# Weighing nanobody mutations against an AMIN domain-containing protein

The target is an AMIN domain-containing protein from Betaproteobacteria, possibly a single domain of it. The site spans several strands, where charged and hydrophobic side chains lie close together, and neighbouring loops rich in alanine and leucine.

Target sequence: MTIRSAFAFAAALALPLASHAADPVKIEIFLGGQLKQSVTLVGPNASARFTPHEMPDTTLELRLIAPEPVILEMKETAGQGAGSEAIGRIKLVSAGSSVAVADIKGNRFHNPYVLVRKD

Starting nanobody: QVQLQESGGGLVQPGGSLRLSCAASGFTFSKQNMYWVRQAPEKGLEWVSTIDDKEGETYYKDSVKGRFTVSRDNAKNTLYLQMNSLKPEDAAQYYCATSLGFSSNSLYRGQGTQVTVSS

Modelled complex:
């Protein structure tokens, strides 16, 4: 018996991608030499949203858009109104590598975060 | 409601080529990162490729780099994967996928299209 879909389109299924032990990506975020957040992302499209330590009017969002090499999309929302959001791409090639967001060409981040890959 | 429909799979010999298509609707296609993922027996979903929402940046799993090319046509709401030099380890159900927001850990996918590589 063969069941063929009679519909050209089906509703997309929302399924988690990290269903087995995949290579977790561990990121620490520093500001002024102080650790502000630790994040673990497992699998492509994994994301996290958080307020960094002692920064109550700042929201950071990280999304792993590619695991090989590690490419993160980071969104910062700091304060209110126009210019409150900044988005950037962060490439972390190997464990132990780091990126200062101030070194990213064209970045508009409000704070000079340093991201360190700890996996 | 998000709809994704993959097509273009089939049976090929090692070294052969296939071009997969993914028709999308129910969201603003041009504003989403798009992914190809695949699932082989005994494995969870595996990331293959990402094309970002800026139409220019592409990322590939190391084992497919140089053989696979992801592309998109935003006017047609269609994502493509050109697969060349296919190997038996590429045999899988292939899915196009997207996420609808930074805070979502869910990756929406269609029903998939089967790629079989027989010796």
């Amino acid at each position: 018996m063969t069941i063929r879909s009679a519909f050209a389109f089906a509703a997309a299924l929302a399924l988690p991608l990290a269903s087995h032990a995949a290579d977790p990506v561990k990121i620490e975020i520093f500001l002024g030499g102080q650790l502000k957040q630790s994040v673990t992302l497992v699998g492509p499209n994994a994301s996290a949203r958080f307020t960094p330590h002692e920064m109550p009017d700042t929201t950071l969002e990280l999304r792993l858009i590619a695991p090989e090499p590690v490419i993160l999309e980071m969104k910062e929302t700091a304060g209110q109104g126009a210019g409150s959001e900044a988005i950037g791409r962060i490439k972390l090639v190997s464990a132990g590598s780091s990126v200062a967001v101030a070194d990213i060409k064209g970045n508009r981040f409000h704070n000079p975060y340093v991201l360190v890959r700890k996996d | 409601q998000v709809q994704l429909q993959e097509s273009g799979g089939g049976l090929v010999q090692p070294g052969g080529s296939l071009r997969l298509s993914c028709a999308a609707s129910g969201f603003t296609f041009s504003k989403q990162n798009m992914y190809w993922v695949r699932q082989a027996p005994e494995k969870g979903l595996e990331w293959v490729s990402t094309i970002d929402d800026k139409e220019g940046e592409t990322y590939y799993k190391d084992s497919v780099k140089g053989r696979f090319t992801v592309s998109r046509d935003n006017a047609k709401n269609t994502l493509y994967l050109q697969m060349n030099s296919l190997k038996p380890e590429d045999a899988a159900q292939y899915y196009c996928a997207t996420s609808l927001g930074f805070s979502s850990n869910s990756l929406y996918r269609g029903q998939g299209t089967q790629v079989t590589v027989s010796s």

Every structure and outcome here is computed, with no affinity measurement behind it. Residues are numbered sequentially along each chain, not by an antibody scheme. All mutations are in the binder, and each design is made from and compared with the incumbent, the best design so far.

## Tyrosine in place of Phe102

What's the binding verdict on tyrosine at this CDR3 position?

Prediction: no real change. Phenylalanine lies against the target's Glu61, Arg63, Glu73 and Lys75. Tyrosine adds a hydrogen bond to Glu73 but loses the Arg63 packing and the backbone hydrogen bonds to target Ser47 and Arg63, apparently an even trade. The start remains the incumbent.

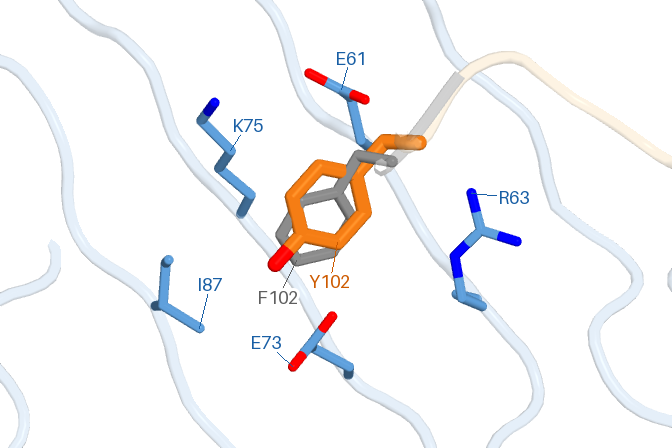
Tyrosine (new, orange) in place of Phe102 (old, gray), with target Glu61, Arg63, Glu73 and Lys75 in blue. In every panel, a dashed line is a polar contact in that particular model; the text counts only contacts that most of the models share.

## Arginine in place of Ser104

Should we worry that arginine here might harm binding?

Prediction: yes, binding worsens. This CDR3 serine hydrogen-bonds through its backbone to target Ser47. With arginine the binder cannot be placed reliably, so contacts offer no explanation.

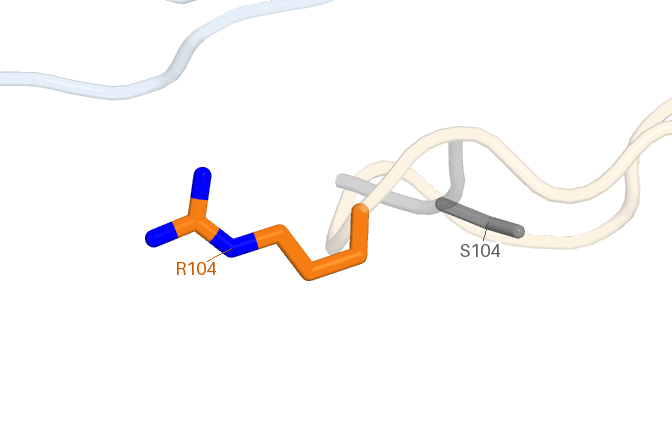
Arginine in place of Ser104, laid onto the incumbent's pose.

## Tryptophan in place of Ser104

If tryptophan goes there instead, does binding suffer?

Prediction: no, it holds steady. The ring rests on target Ser47, Ala48 and Arg49, while binder positions 104 and 105 give up hydrogen bonding to Ser47. Bulk seems tolerable, which suggests that arginine's problem is charge. Serine stays.

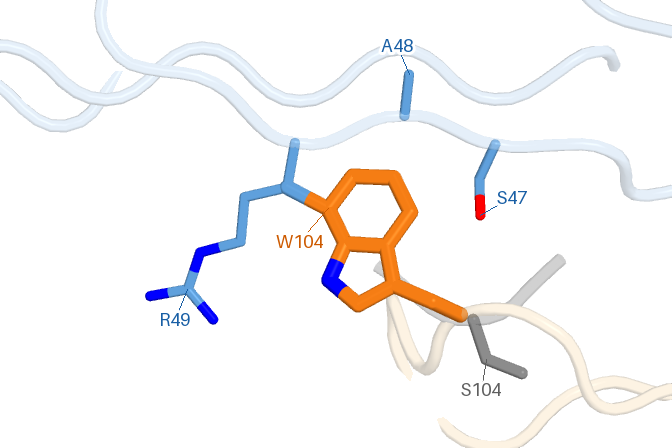
Tryptophan in place of Ser104, with target Ser47, Ala48 and Arg49.

## Aspartate in place of Asn33

Does aspartate at this CDR1 position weaken binding?

Prediction: yes, it does. Asparagine only grazes target Ile65 and Glu73, and the aspartate design finds no dependable pose. The two side chains are similar in size, so repulsion from Glu73 is a plausible cause.

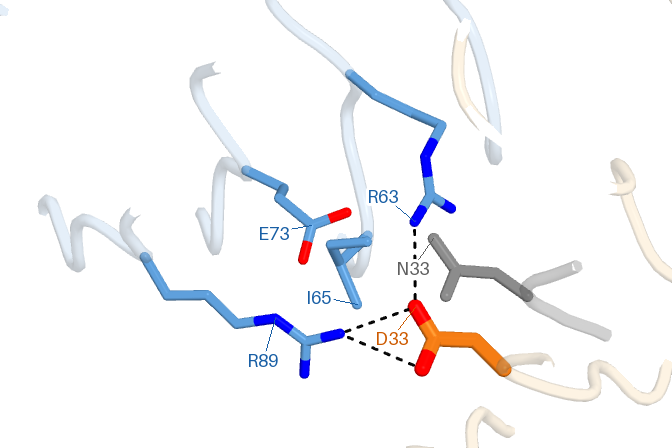
Aspartate in place of Asn33, with target Arg63, Ile65, Glu73 and Arg89.

## Leucine in place of Ser99, threonine in place of Asn105, tryptophan in place of Tyr108

True or false: this CDR3 combination binds less tightly than the incumbent.

Prediction: false; binding is roughly equal. Leu99 loses serine's hydrogen bond to target Asn45, Thr105 loses asparagine's bonding to target Ser47, and Trp108 meets target Ala14 as tyrosine does. The pose shifts, also breaking the bond from binder Tyr35 to Asn45. The contacts do not explain why these losses are tolerated. None of the mutations is kept.

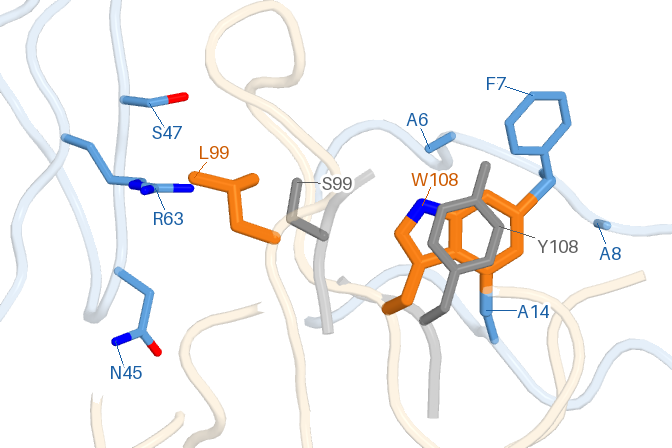
Tryptophan in place of Tyr108 and leucine in place of Ser99, with target Ala14, Asn45, Ser47 and Arg63.

## Proline in place of Tyr108

What's the verdict on proline at the end of CDR3?

Prediction: unfavorable, with weaker binding. Tyrosine leans on target Ala14, whereas the proline design has no convincing placement. Proline removes the aromatic ring and constrains the backbone, and either could matter.

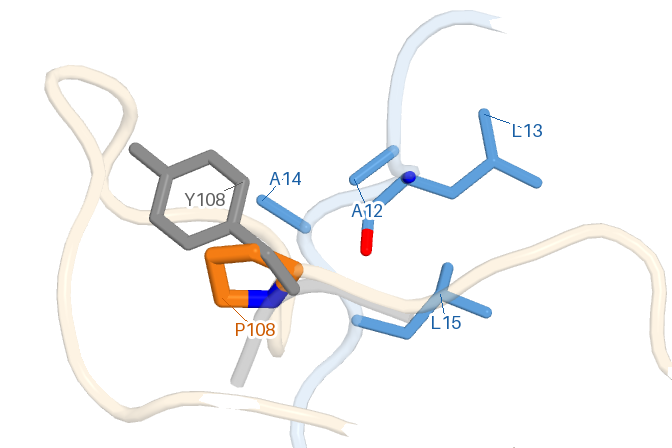
Proline in place of Tyr108, laid onto the incumbent's pose, with target Ala12, Leu13, Ala14 and Leu15.

## Tryptophan in place of Phe102

Should we fear that tryptophan here spoils binding?

Prediction: no, it should enhance it. The larger ring keeps phenylalanine's packing partners and also reaches target Leu62 and Met74. The pose shifts, and binder Asp53 gains a salt bridge to target Arg63. Position 102 loses its backbone hydrogen bonds, and binder Tyr35 and Ser99 lose theirs to target Asn45, but broader coverage of the strands probably outweighs this. This design becomes the incumbent.

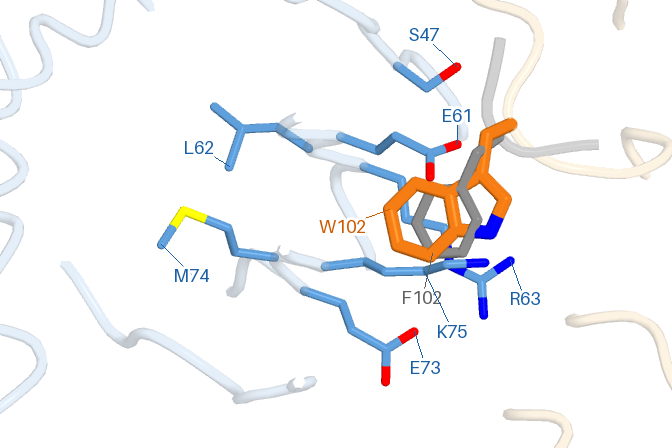
Tryptophan in place of Phe102, with target Glu61, Leu62, Arg63, Glu73, Met74 and Lys75.

## Tyrosine in place of Asn33, glutamate in place of Asp52, glycine in place of Ser99

If all three mutations are made, does binding suffer?

Prediction: no, it improves. Where asparagine hardly reaches the target, Tyr33 lies against Arg63, Ile65 and Glu73 and hydrogen-bonds to Glu73 and Arg89. Glu52 in CDR2 preserves the salt bridge to target Arg89, and Gly99 gives up packing against target Asn45. In the shifted pose, binder Tyr35 regains its Asn45 bond and binder Asp53 loses its salt bridge. No single mutation can take the credit, and all three enter the incumbent.

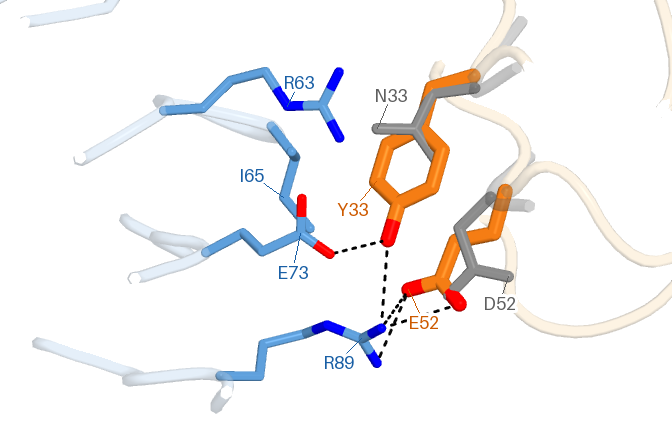
Tyrosine in place of Asn33 and glutamate in place of Asp52, with target Arg63, Ile65, Glu73 and Arg89.

## Glutamine in place of Gly99

Does glutamine at this CDR3 position weaken binding?

Prediction: yes. Glycine brushes target Asn45, and glutamine adds only glancing contact with Ser47 and Arg63. The binder moves, gaining a backbone hydrogen bond from its Gly101 to target Arg63. However, its Tyr33 stops packing against target Arg63 and Glu73, and its Tyr35 against target Pro44, which may explain the decline.

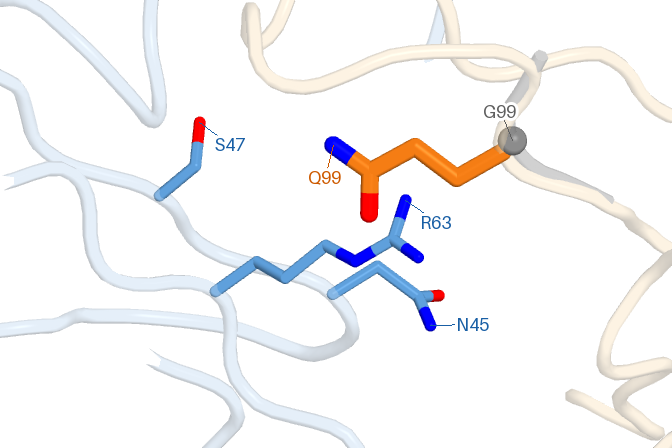
Glutamine in place of Gly99, with the old binder laid onto the new pose beside target Asn45, Ser47 and Arg63.

## Phenylalanine in place of Tyr33, glutamate in place of Tyr35, alanine in place of Gly99

True or false: this design binds less tightly than the incumbent.

Prediction: true, far less tightly. No reliable pose emerges. Phe33 lacks the hydroxyl that bonds to target Glu73 and Arg89, Glu35 puts a charge where a ring meets target Pro44 and Asn45, and Ala99 adds a methyl group near Asn45. Their effects cannot be separated.

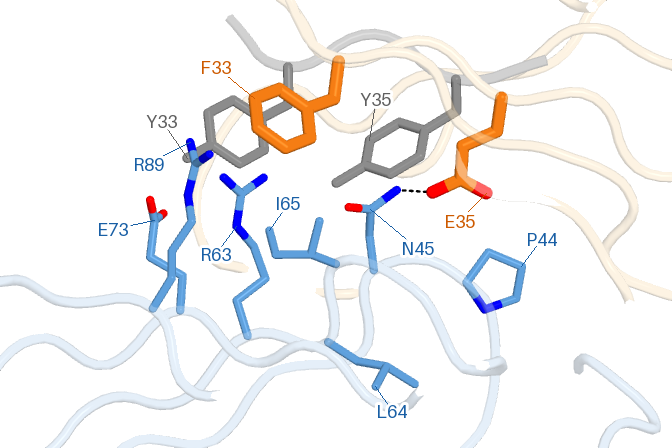
Phenylalanine in place of Tyr33 and glutamate in place of Tyr35, with target Pro44, Asn45, Arg63, Ile65, Glu73 and Arg89.

## Serine in place of Asn105

What's the binding verdict on serine at this CDR3 position?

Prediction: indifferent, with no real change. In the incumbent, Asn105 has no lasting contact with the target, and serine merely skims target Ser47. Little seems to be at stake, and asparagine stays.

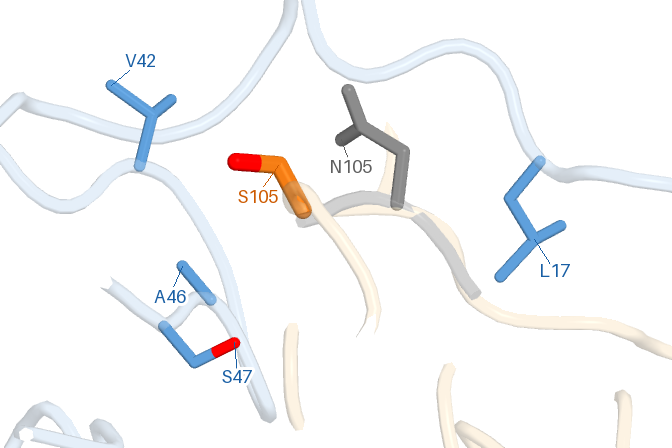
Serine in place of Asn105, with target Leu17, Val42, Ala46 and Ser47.

## Asparagine in place of Tyr35

Should asparagine at this CDR1 position worry us?

Prediction: yes, binding worsens greatly. Tyrosine sits against target Pro44 and Asn45 and hydrogen-bonds to Asn45, while asparagine only grazes target Ile65. The pose shifts, and binder Tyr33 and Tyr59 lose packing against target Arg63 and Ile65, respectively. The ring's reach probably helps seat the wider interface.

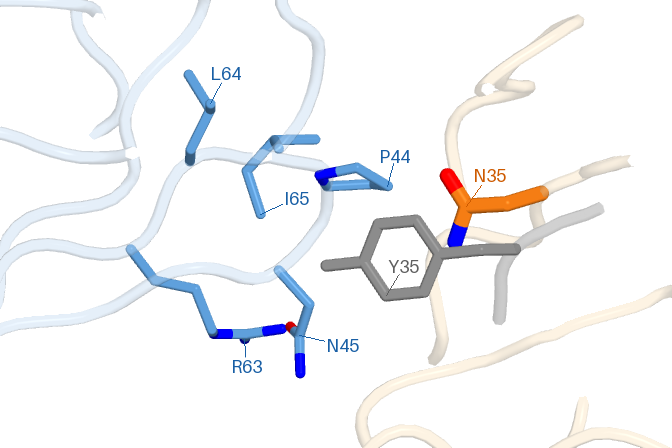
Asparagine in place of Tyr35, with target Pro44, Asn45 and Ile65.

## Histidine in place of Tyr33

If histidine takes this position, does binding suffer?

Prediction: no, it improves. Histidine keeps the packing and hydrogen bond with target Glu73 and now hydrogen-bonds to Arg63, giving up tyrosine's other contacts. Binder Glu52 gains packing against target Ile65 and Arg89, and the binder's Gly101 backbone bonds to Arg63. A compact ring that can both donate and accept hydrogen bonds may suit these oppositely charged neighbours. His33 joins the incumbent.

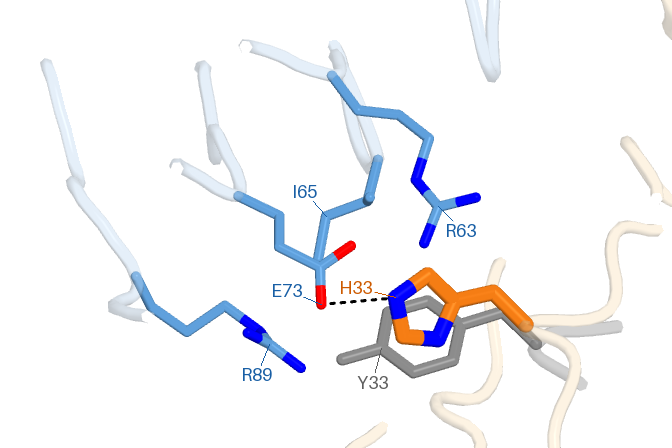
Histidine in place of Tyr33, with target Arg63, Ile65, Glu73 and Arg89.

## Valine in place of His33, glutamate in place of Leu107, tryptophan in place of Tyr108

Do these mutations together weaken binding?

Prediction: yes, greatly. Valine touches target Arg63 and Ile65 but cannot make histidine's hydrogen bonds. In CDR3, Glu107 loses leucine's packing against target Leu17, and Trp108 loses a faint contact with target Ala14. The binder resettles, making new contacts but losing hydrogen bonds from its Tyr35 to target Asn45 and its Asp62 backbone to target Glu68. Any of the mutations could contribute.

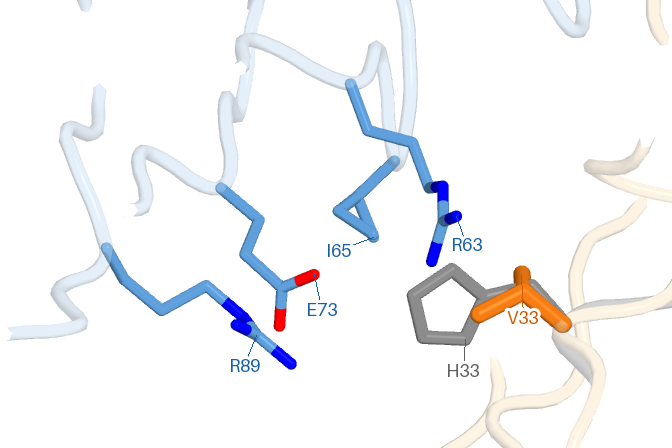
Valine in place of His33, with target Arg63, Ile65, Glu73 and Arg89.

## Tyrosine in place of Thr50

True or false: this CDR2 variant binds less tightly than the incumbent.

Prediction: true, by a wide margin. Both residues pack against target Ile65, but only threonine hydrogen-bonds to its backbone. The bonds from binder His33 to target Glu73 and binder Tyr35 to target Asn45 also vanish, suggesting that the ring crowds its neighbours.

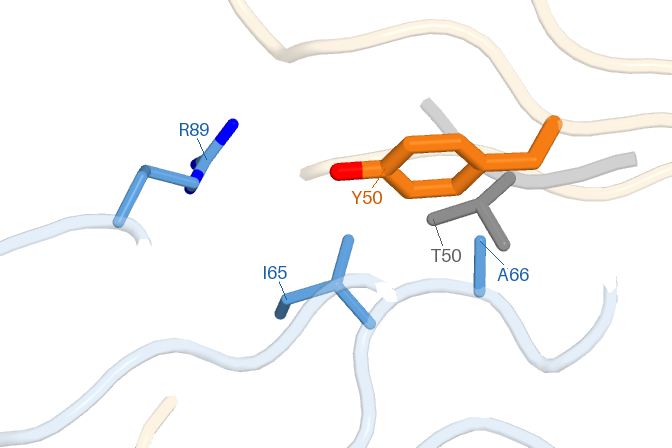
Tyrosine in place of Thr50, with target Ile65, Ala66 and Arg89.

## Valine in place of Ser103

What's the verdict on valine at this CDR3 position?

Prediction: binding is essentially unchanged. Serine's backbone hydrogen bond to target Ser47 gives way to a light touch, so that bond appears dispensable. The incumbent stands.

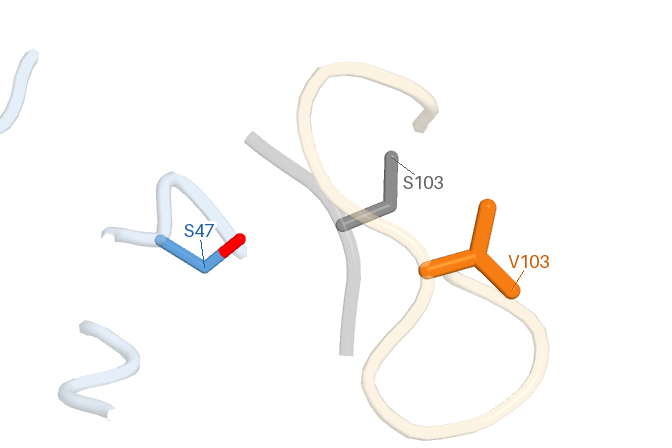
Valine in place of Ser103, with target Ser47.

## Phenylalanine in place of Tyr59, glycine in place of Ser104, phenylalanine in place of Leu107

Should we worry about this combination?

Prediction: yes, binding worsens. In CDR2, Phe59 keeps target Ala66 and Ile71 but loses Ile65. Gly104 loses the backbone bond to target Ser47. Phe107 trades packing against target Leu17 for a backbone hydrogen bond to it and contact with Pro44 and Asn45. The losses seem to outweigh the gains, though no mutation is tested alone.

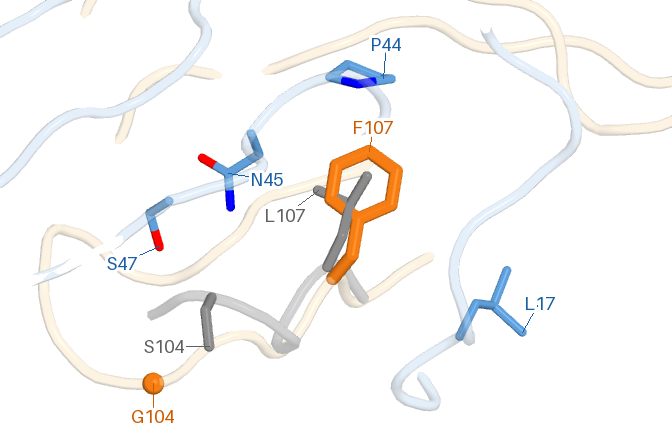
Phenylalanine in place of Leu107 and glycine in place of Ser104, with target Leu17, Pro44, Asn45 and Ser47.

## Asparagine in place of Ser104

If asparagine goes here, does binding suffer?

Prediction: no, it holds steady. The backbone bond to target Ser47 is replaced by slight contact with Asn45 and Ser47. As with tryptophan, an uncharged replacement seems tolerated without helping, so serine stays.

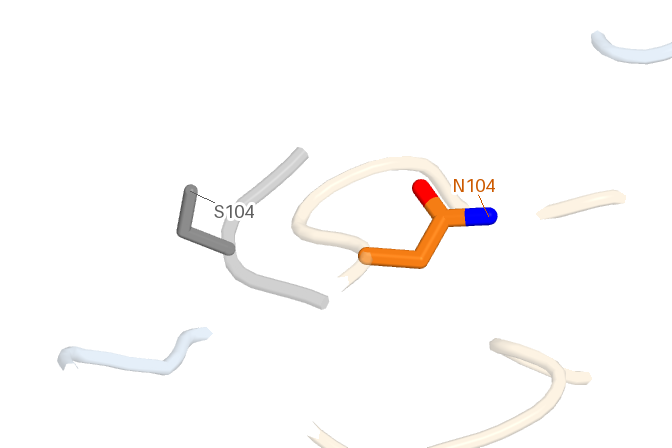
Asparagine in place of Ser104, with the old binder laid onto the new pose.

## Arginine in place of Glu52

Does arginine at this CDR2 position weaken binding?

Prediction: yes, severely. Glutamate lies against target Ile65 and forms a salt bridge with Arg89. The arginine design has no trustworthy pose, probably because attraction to Arg89 becomes repulsion.

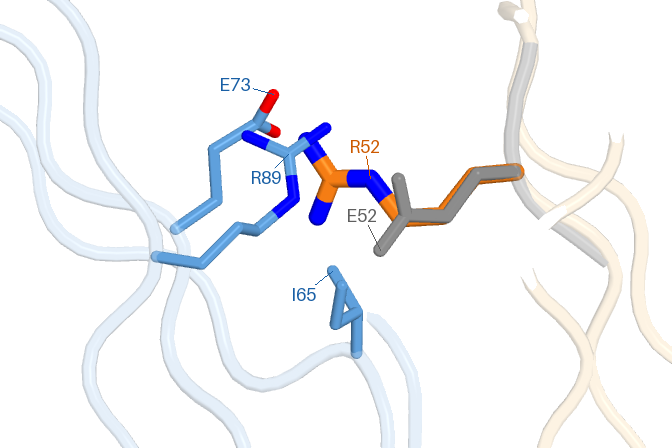
Arginine in place of Glu52, laid onto the incumbent's pose, with target Ile65, Glu73 and Arg89.

## What does this target want from a binder?

The best design carries histidine in place of Asn33, glutamate in place of Asp52, glycine in place of Ser99 and tryptophan in place of Phe102. It is predicted to bind far better than the start, with moderate confidence in the modelled interface.

Final sequence: QVQLQESGGGLVQPGGSLRLSCAASGFTFSKQHMYWVRQAPEKGLEWVSTIEDKEGETYYKDSVKGRFTVSRDNAKNTLYLQMNSLKPEDAAQYYCATGLGWSSNSLYRGQGTQVTVSS

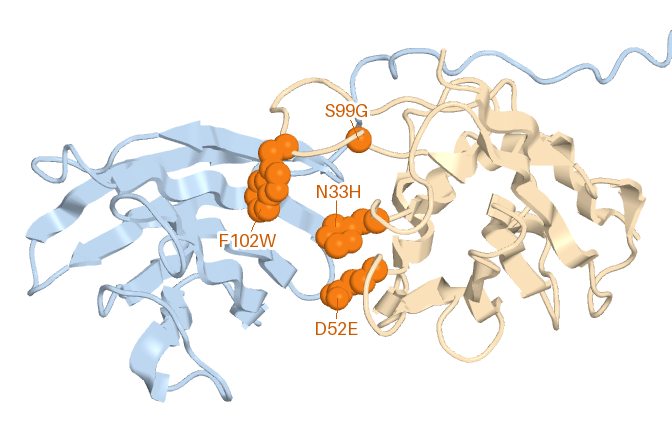
The final complex, with the target pale blue, the binder pale orange and the side chains that differ from the start as orange spheres.

The predictions favor a binder that covers the target's strands around Arg63 and Glu73 with a broad tryptophan ring at 102 and hydrogen-bonds to that pair with histidine at 33. They also favor tyrosine at 35 against target Pro44 and Asn45, a small threonine at 50 bonding to the backbone of target Ile65, and an acidic side chain at 52 facing target Arg89. Support for binder Tyr59 and Leu107 is less direct, since they change only alongside other mutations.

The predictions disfavor aspartate at 33, a short side chain at 35, a bulky ring at 50, arginine at 52 or 104, glutamine over glycine at 99, and proline at 108. Binder positions 103 to 105 accept the uncharged replacements tried singly, but none brings a predicted gain.